# Designing a minibinder against an Aeromonas RloB domain-containing protein

A site made largely of loops poses a chemical problem: its exposed backbone and polar side chains already bond to water, and a binder must repay whatever hydration it removes. The site on this RloB domain-containing protein from Aeromonas mixes such groups with charged and nonpolar residues.

Target sequence: MKRKKILKKTLIFVGEGVAERVFLLHLRSFFSDGSLAITVKSAGGKGPEHIIDDAIRTWQCEGYDYCAVLLDTDIAWPNKIVKEANQRGVLLIGSSPCIEGYLLKLLGHPVPVESRICKSKLDELGFGPTTDKKSFERHLSQDVISKHLKGDCQDEVIYKVNLAMKGVAFK

Starting minibinder, 85 residues: QEKFTLEQFLEMQEELVHFLVRRGSNNTSFVEQAFYQVRKKNKSGIYSEADLDEIIEILREFGMPEEELEQVAAFMKAFLEELRQ

Predicted starting complex, target first:
């Protein structure tokens, strides 16, 4: 008798750099419910065209079912690559103005318009290196993350990442 | 043709993003990008309806569906109407 294998659907989630990768892995520990096989990688951070193109190429070459990208909004995303990603059903998630600014927001602090000020403010709060998973474990507990999912103030980044990691954000 | 400030432009961006999140849109990052691109080119810090028309064109170039473009345009117009109150 021939056995039929039922495989999980797969998601490739690409972050701009190491900080985004560590952040996404931290969120995966809370949001994954075992329904998807979720792979997280960094694109190596050479700007939005490279990041999105790397995600599309990885998705196609490695045969993932779904693709999502987390990247900063403080650099213009070239219209052509954004249109291609959208047409292919790639979910683009922007952290405003950058990941450090978004982390300030999650921690309940004002978000400066300039990314370099966001970085210095996060350092002043003692967050620690954004390349170190312990920084995230220390400051972004389940309680902090859950506040942004279930309150009247749904956060668009946390909310969209959660839906993506459950496979419900894709067309 | 009413002029408005950078602060009001950023407030409009924030309110529009929240509006789209509540409607389950996957395109809120496109809105953030369109507002950023218009803001980056603006040297005066003074905005008008022409800047909002440019936001719509950028979103259309990104591939935002026409139905959603109509919702975005209507939201921005209503926001401007409230500023005049």
């Amino acid at each position: 008798m021939k056995r039929k294998k039922i495989l999980k659907k797969t998601l490739i989630f690409v972050g701009e750099g190491v900080a985004e990768r560590v952040f996404l892995l931290h969120l995966r520990s809370f949001f994954s419910d075992g329904s998807l096989a979720i792979t997280v990688k960094s694109a190596g951070g050479k700007g939005p065209e490279h990041i999105i193109d790397d995600a599309i190429r990885t998705w196609q070459c490695e045969g993932y079912d779904y693709c999502a990208v987390l990247l900063d909004t403080d650099i213009a995303w070239p219209n052509k690559i954004v249109k291609e990603a959208n047409q292919r059903g790639v979910l683009l998630i922007g952290s405003s103005p950058c990941i450090e600014g978004y982390l300030l927001k999650l921690l309940g602090h004002p978000v400066p318009v300039e990314s370099r000020i966001c970085k210095s403010k996060l350092d002043e709060l003692g967050f620690g290196p954004t390349t170190d998973k312990k920084s995230f474990e220390r400051h972004l507990s389940q309680d902090v993350i859950s506040k942004h999912l279930k309150g009247d103030c749904q956060d668009e980044v946390i909310y969209k990442v959660n839906l993506a990691m459950k496979g419900v954000a894709f067309k | 043709q009413e002029k408005f400030t950078l602060e009001q432009f950023l407030e409009m961006q924030e309110e529009l993003v929240h509006f789209l999140v509540r409607r389950g849109s996957n395109n809120t990052s496109f809105v953030e990008q369109a507002f950023y691109q218009v803001r980056k080119k603006n040297k005066s810090g003074i905005y008008s309806e022409a800047d909002l028309d440019e936001i719509i064109e950028i979103l259309r170039e990104f591939g935002m569906p026409e139905e959603e473009l109509e919702q975005v345009a209507a939201f921005m117009k209503a926001f401007l109407e409230e500023l005049r109150q």

All structures and effects on binding described here are computed predictions, not laboratory measurements.

Initially, binder helix 2 lies along the target loop from Thr73 to Trp77, helix 3 meets target Asn79, Val82 and Asn86, and helix 1 rests against target Glu156. Each candidate is made from, and compared with, the best design so far, called the template.

## Phe62Trp

Phe62Trp is predicted to weaken binding. In binder helix 3, Phe62 lies against target Asn79 and Val82, while its backbone hydrogen-bonds to Asn86. The larger indole may fit poorly, but the candidate cannot be placed reliably, so its contacts are unknown. Phenylalanine stays.

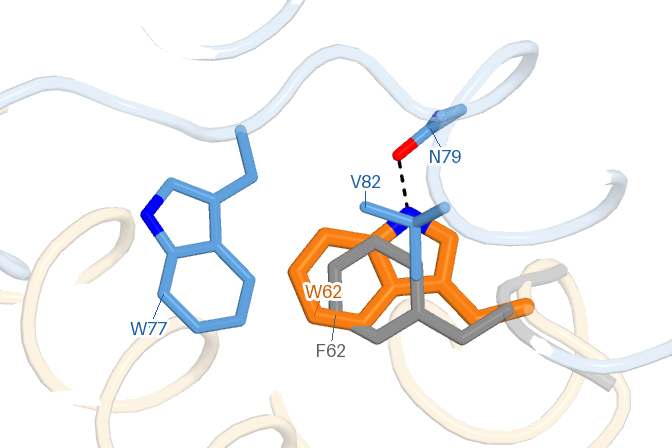
Phe62Trp, with the old side chain in gray, the new one in orange, and target Trp77, Asn79 and Val82 in blue. The close-ups each come from a single predicted structure, whose polar contacts are dashed; the discussion ignores those that don't recur across predictions.

## Asn26Ile

Predicted binding is essentially unchanged by Asn26Ile, which is not kept. The binder's loop asparagine rests on target Leu91 and hydrogen-bonds to the Ala169 backbone. Isoleucine only grazes both, and binder Ser29 loses its bond to the target Leu92 backbone. These bonds apparently offer little net benefit.

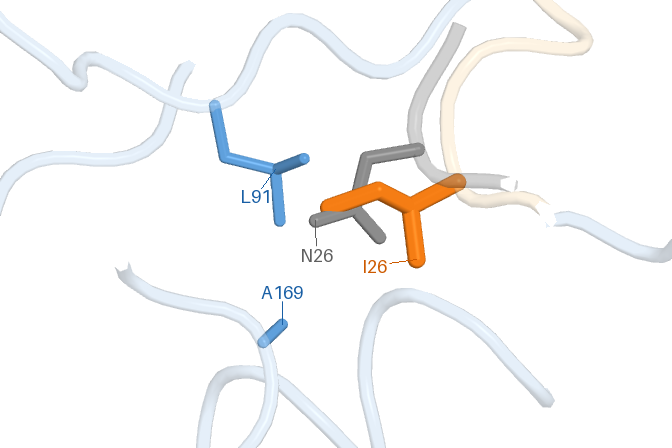
Asn26Ile beside target Leu91 and Ala169.

## Tyr36Gln

Tyr36Gln brings a large predicted loss. Tyr36, in binder helix 2, covers target Asp74, Ile75 and Ala76 and hydrogen-bonds to the Asp74 backbone. No dependable complex emerges with glutamine, which can form hydrogen bonds but probably cannot replace the ring's broad surface. The template stands.

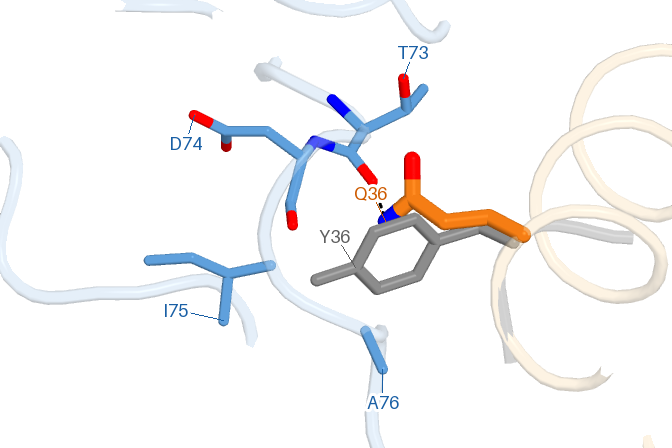
Tyr36Gln at the target stretch from Thr73 to Ala76.

## Phe62Ser

The Phe62Ser candidate is predicted to bind much worse and is discarded. Its position on the target is uncertain, but a small polar serine presumably cannot cover target Asn79 and Val82 as the phenyl ring does.

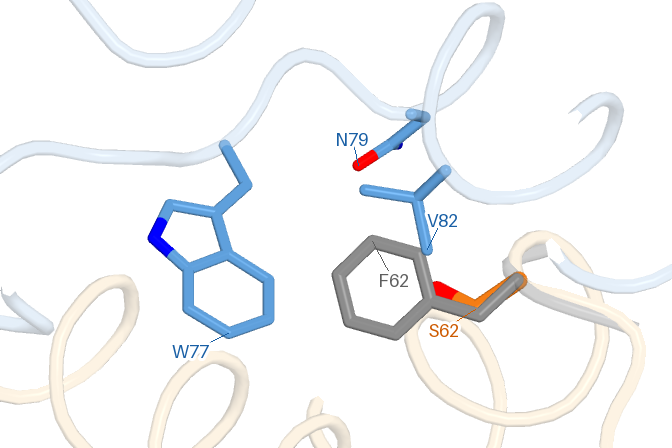
Phe62Ser, overlaid on the template's pose, with target Trp77, Asn79 and Val82.

## Val21Ala

Val21Ala is predicted to improve binding and enters the template. In binder helix 1, valine contacts target Glu156, whereas alanine sits against Gln154 and Asp155. The smaller side chain may let the helix settle more comfortably on this loop, although binder Ser29 loses contact with target Ile93.

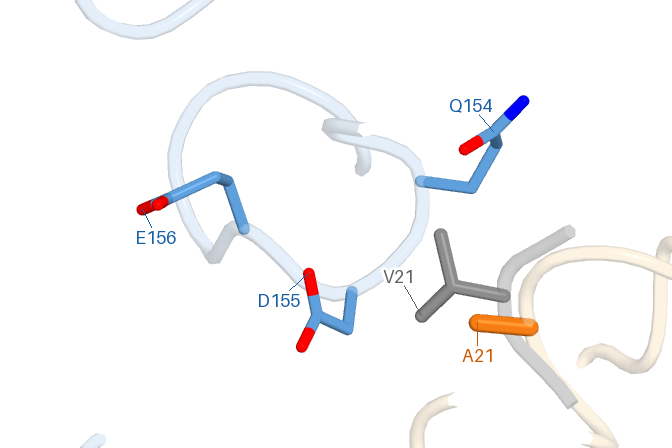
Val21Ala with target Gln154, Asp155 and Glu156.

## His18Lys

His18Lys yields a predicted gain and is carried forward. Both side chains, in binder helix 1, only brush target Asp155, so the contacts do not explain the result. Lysine's more consistent positive charge may complement this acidic loop.

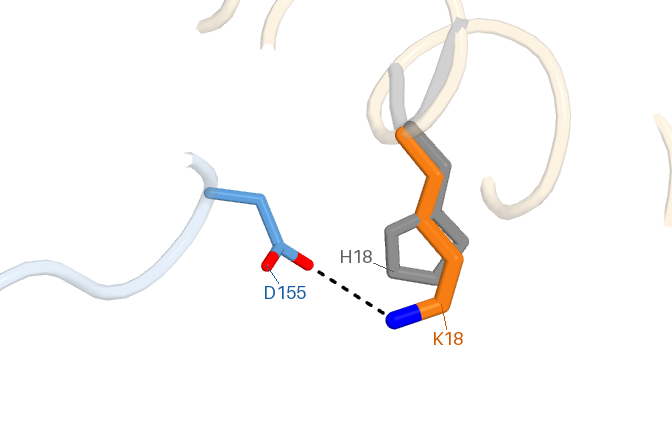
His18Lys near target Asp155.

## Ala21Glu

Ala21Glu is predicted to impair binding severely. Alanine's fit against target Gln154 and Asp155 gives way to glancing contacts with Lys105, Cys153 and Glu156, and binder Arg22 loses its salt bridge to target Asp152. Both added bulk and negative charge are plausibly unwelcome beside these carboxylates. Alanine remains.

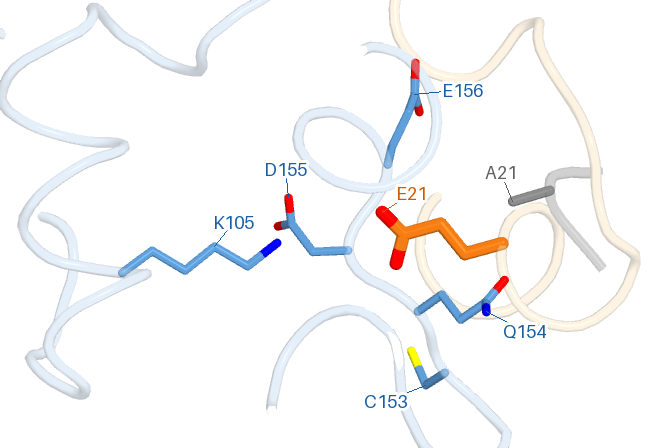
Ala21Glu among target Lys105 and Cys153 through Glu156.

## Phe4Met + Ser29Ala + Glu32Gln + Ile55Val

Together, Phe4Met + Ser29Ala + Glu32Gln + Ile55Val are predicted to strengthen binding, and all four join the template. In binder helix 2, Ala29 keeps serine's contact with target Trp77 but gives up its hydrogen bond to the Gly94 backbone. Binder Gln32 preserves the bond to target Ser96 and adds contact with Thr73.

Removing a negative charge may help near the target's acidic residues. Binder positions 4, in a loop, and 55, in helix 3, make no persistent target contact before or after. Because the substitutions arrive together, none can be credited individually.

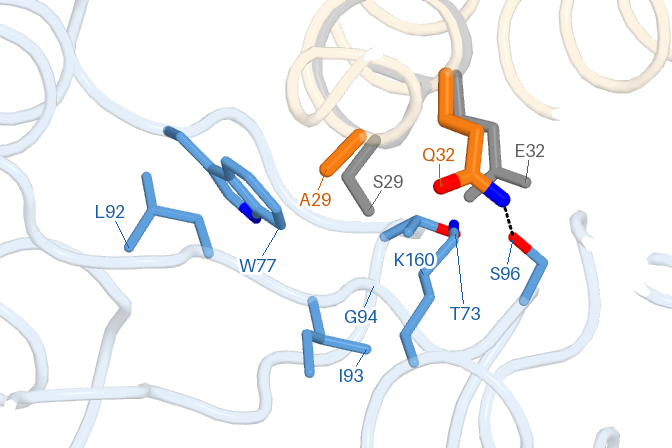
Ser29Ala and Glu32Gln with nearby target residues, including Thr73, Trp77, Gly94 and Ser96.

## Glu49Leu

Glu49Leu makes no appreciable difference to predicted binding and is not adopted. Neither residue at this position in binder helix 3 steadily touches the target, which probably explains why exchanging a charge for a hydrocarbon matters so little.

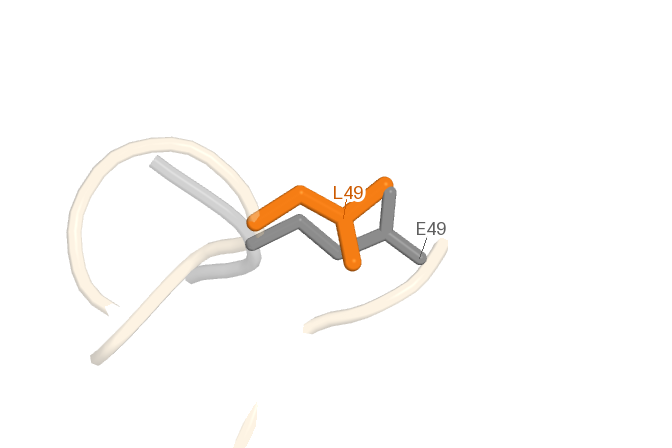
Glu49Leu, with no target residue near enough to be drawn.

## Asn27Ser + Tyr36Arg + Phe62Met + Met64Thr

A large predicted loss follows Asn27Ser + Tyr36Arg + Phe62Met + Met64Thr, so the template stands. Binder loop residues Asn27 and Met64 only skim target Asn86, whereas Tyr36 and Phe62 press their rings against the target. Removing those rings is the likeliest cause, but the new complex is too uncertain to interpret, and the four effects cannot be separated.

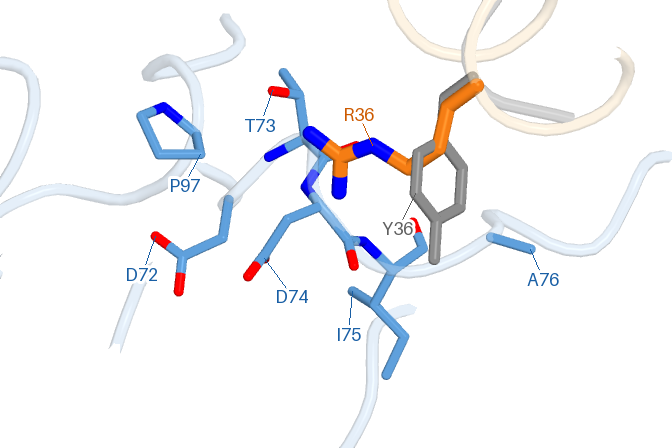
Tyr36Arg, overlaid on the template's pose, with target Asp72 through Ala76 and Pro97.

## Phe62Met

On its own, Phe62Met is predicted to weaken binding and is set aside. Methionine still reaches target Asn79 and Val82, but the backbone bond to Asn86 disappears. A flexible nonpolar chain seems only a partial substitute for the ring. The loss is smaller than the preceding candidate's, suggesting that the other substitutions there add harm.

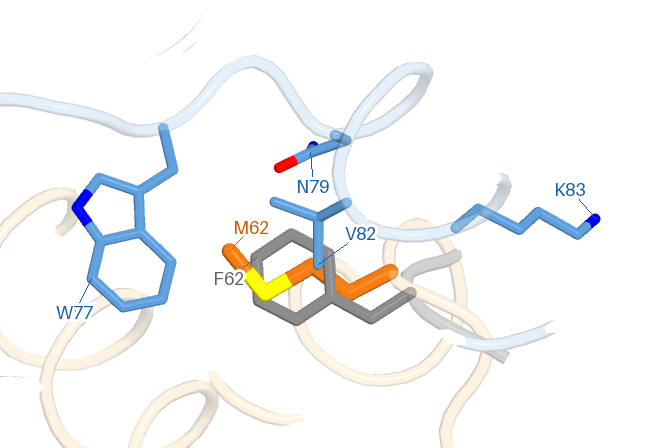
Phe62Met with target Trp77, Asn79, Val82 and Lys83.

## Phe62Ala

With Phe62Ala, the design is predicted to bind far worse, and phenylalanine is retained. No trustworthy placement is found, but a methyl group is unlikely to span target Asn79 and Val82. Since serine fares similarly, lost volume appears to matter more than polarity.

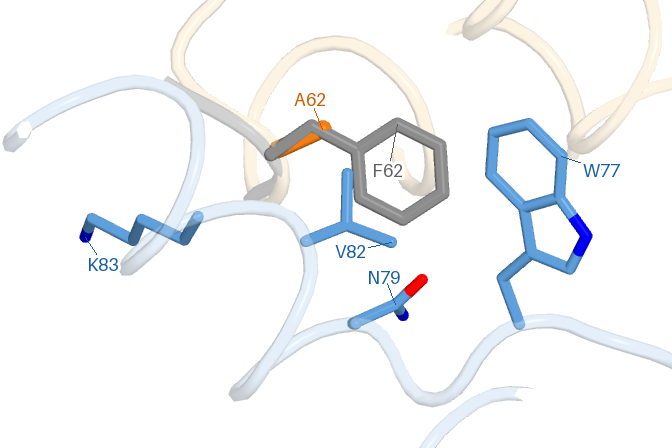
Phe62Ala beside target Trp77, Asn79, Val82 and Lys83.

## Ala29Ile + Gln33Met + Tyr36Phe + Phe62Tyr

Ala29Ile + Gln33Met + Tyr36Phe + Phe62Tyr is predicted to impair binding greatly and is rejected. Packing survives and even spreads: binder Ile29 adds target Gly94, binder Phe30 gains target Leu92, and binder Tyr62 keeps phenylalanine's contacts.

Hydrogen bonds, however, vanish. Binder Met33 lacks glutamine's bonds to the target backbone at Thr73, Ile75 and Trp77, and Phe36 lacks tyrosine's bond to target Asp74. Binder Gln32 and Gln37 also lose their bonds to target Ser96 and Trp77, respectively. Covering polar backbone without supplying partners is probably costly, although no single substitution is isolated.

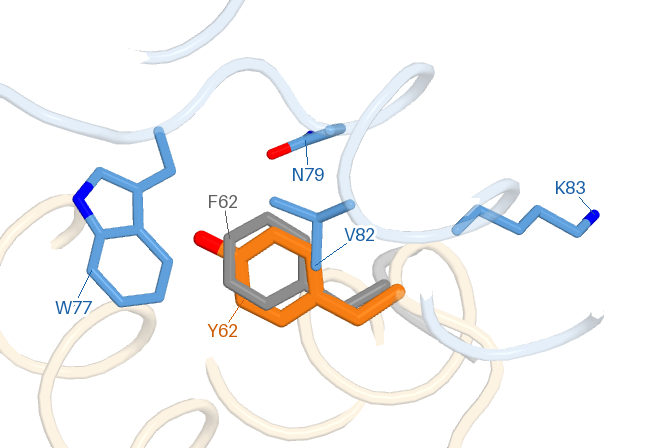
Phe62Tyr with target Trp77, Asn79, Val82 and Lys83.

## Tyr36His

Tyr36His produces a predicted loss, so tyrosine stays. Histidine still touches target Asp74 and bonds to its backbone, but no longer covers Ile75 and Ala76. The milder loss compared with glutamine suggests that a small ring does part of tyrosine's job, and that the hydrogen bond alone is insufficient.

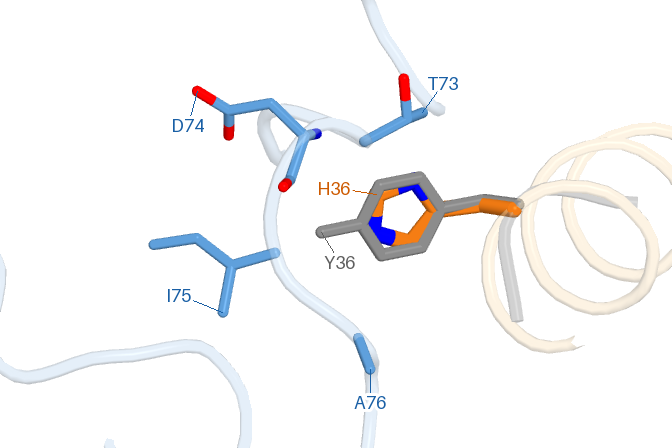
Tyr36His alongside target Thr73 through Ala76.

## Val17Tyr

Val17Tyr is predicted to weaken binding sharply and is dropped. In binder helix 1, valine scarcely reaches target Asp155, while tyrosine lies against Glu156. The backbone of binder Ser25 gains a bond to target Lys160, but binder Thr28 loses its own, and binder Ala21 leaves target Gln154 and Asp155. The bulky ring may prop the helix away from the loop.

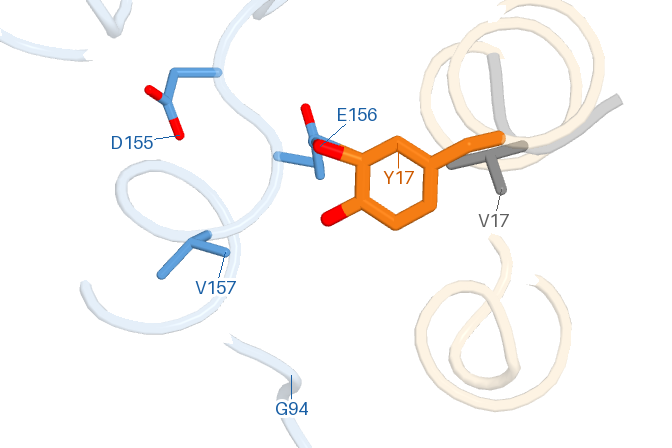
Val17Tyr with target Gly94, Asp155, Glu156 and Val157.

## Glu81Ala

Predicted binding stays about level with Glu81Ala, leaving the template unchanged. This is consistent with the position in binder helix 4, where neither side chain has lasting contact with the target.

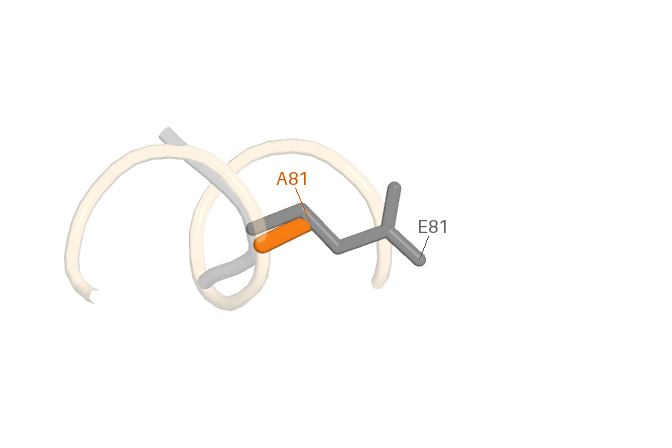
Glu81Ala, with no target residue within drawing distance.

## What this target wants from a binder

The best design carries Phe4Met + His18Lys + Val21Ala + Ser29Ala + Glu32Gln + Ile55Val. It is predicted to bind far better than the starting design, with a confidently modelled interface.

Final sequence: QEKMTLEQFLEMQEELVKFLARRGSNNTAFVQQAFYQVRKKNKSGIYSEADLDEVIEILREFGMPEEELEQVAAFMKAFLEELRQ

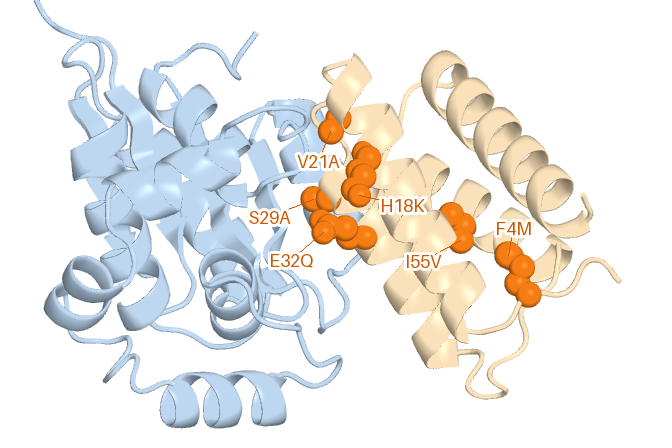
The final complex, with the target in pale blue, the binder in pale orange and side chains that differ from the start as orange spheres.

The predictions favor a helix 2 that both covers the target's Thr73 to Trp77 loop and hydrogen-bonds to its backbone, through binder Gln33, Tyr36 and Gln37. Nearby, binder Ala29 and neutral Gln32 are supported only as part of a group. At binder position 62, phenylalanine suits target Asn79 and Val82 better than the larger, smaller or more flexible residues tried singly.

Facing the target's acidic Asp152 to Glu156 stretch, the predictions favor a small Ala21 and positive side chains: Lys18 rests on target Asp155 in the final model, and Arg22 pairs with target Asp152. They argue against bulk at binder position 17, an acid at 21, shrinking the side chains at 36 or 62, and trading helix 2's bonds to the Thr73 to Trp77 backbone for nonpolar contact alone.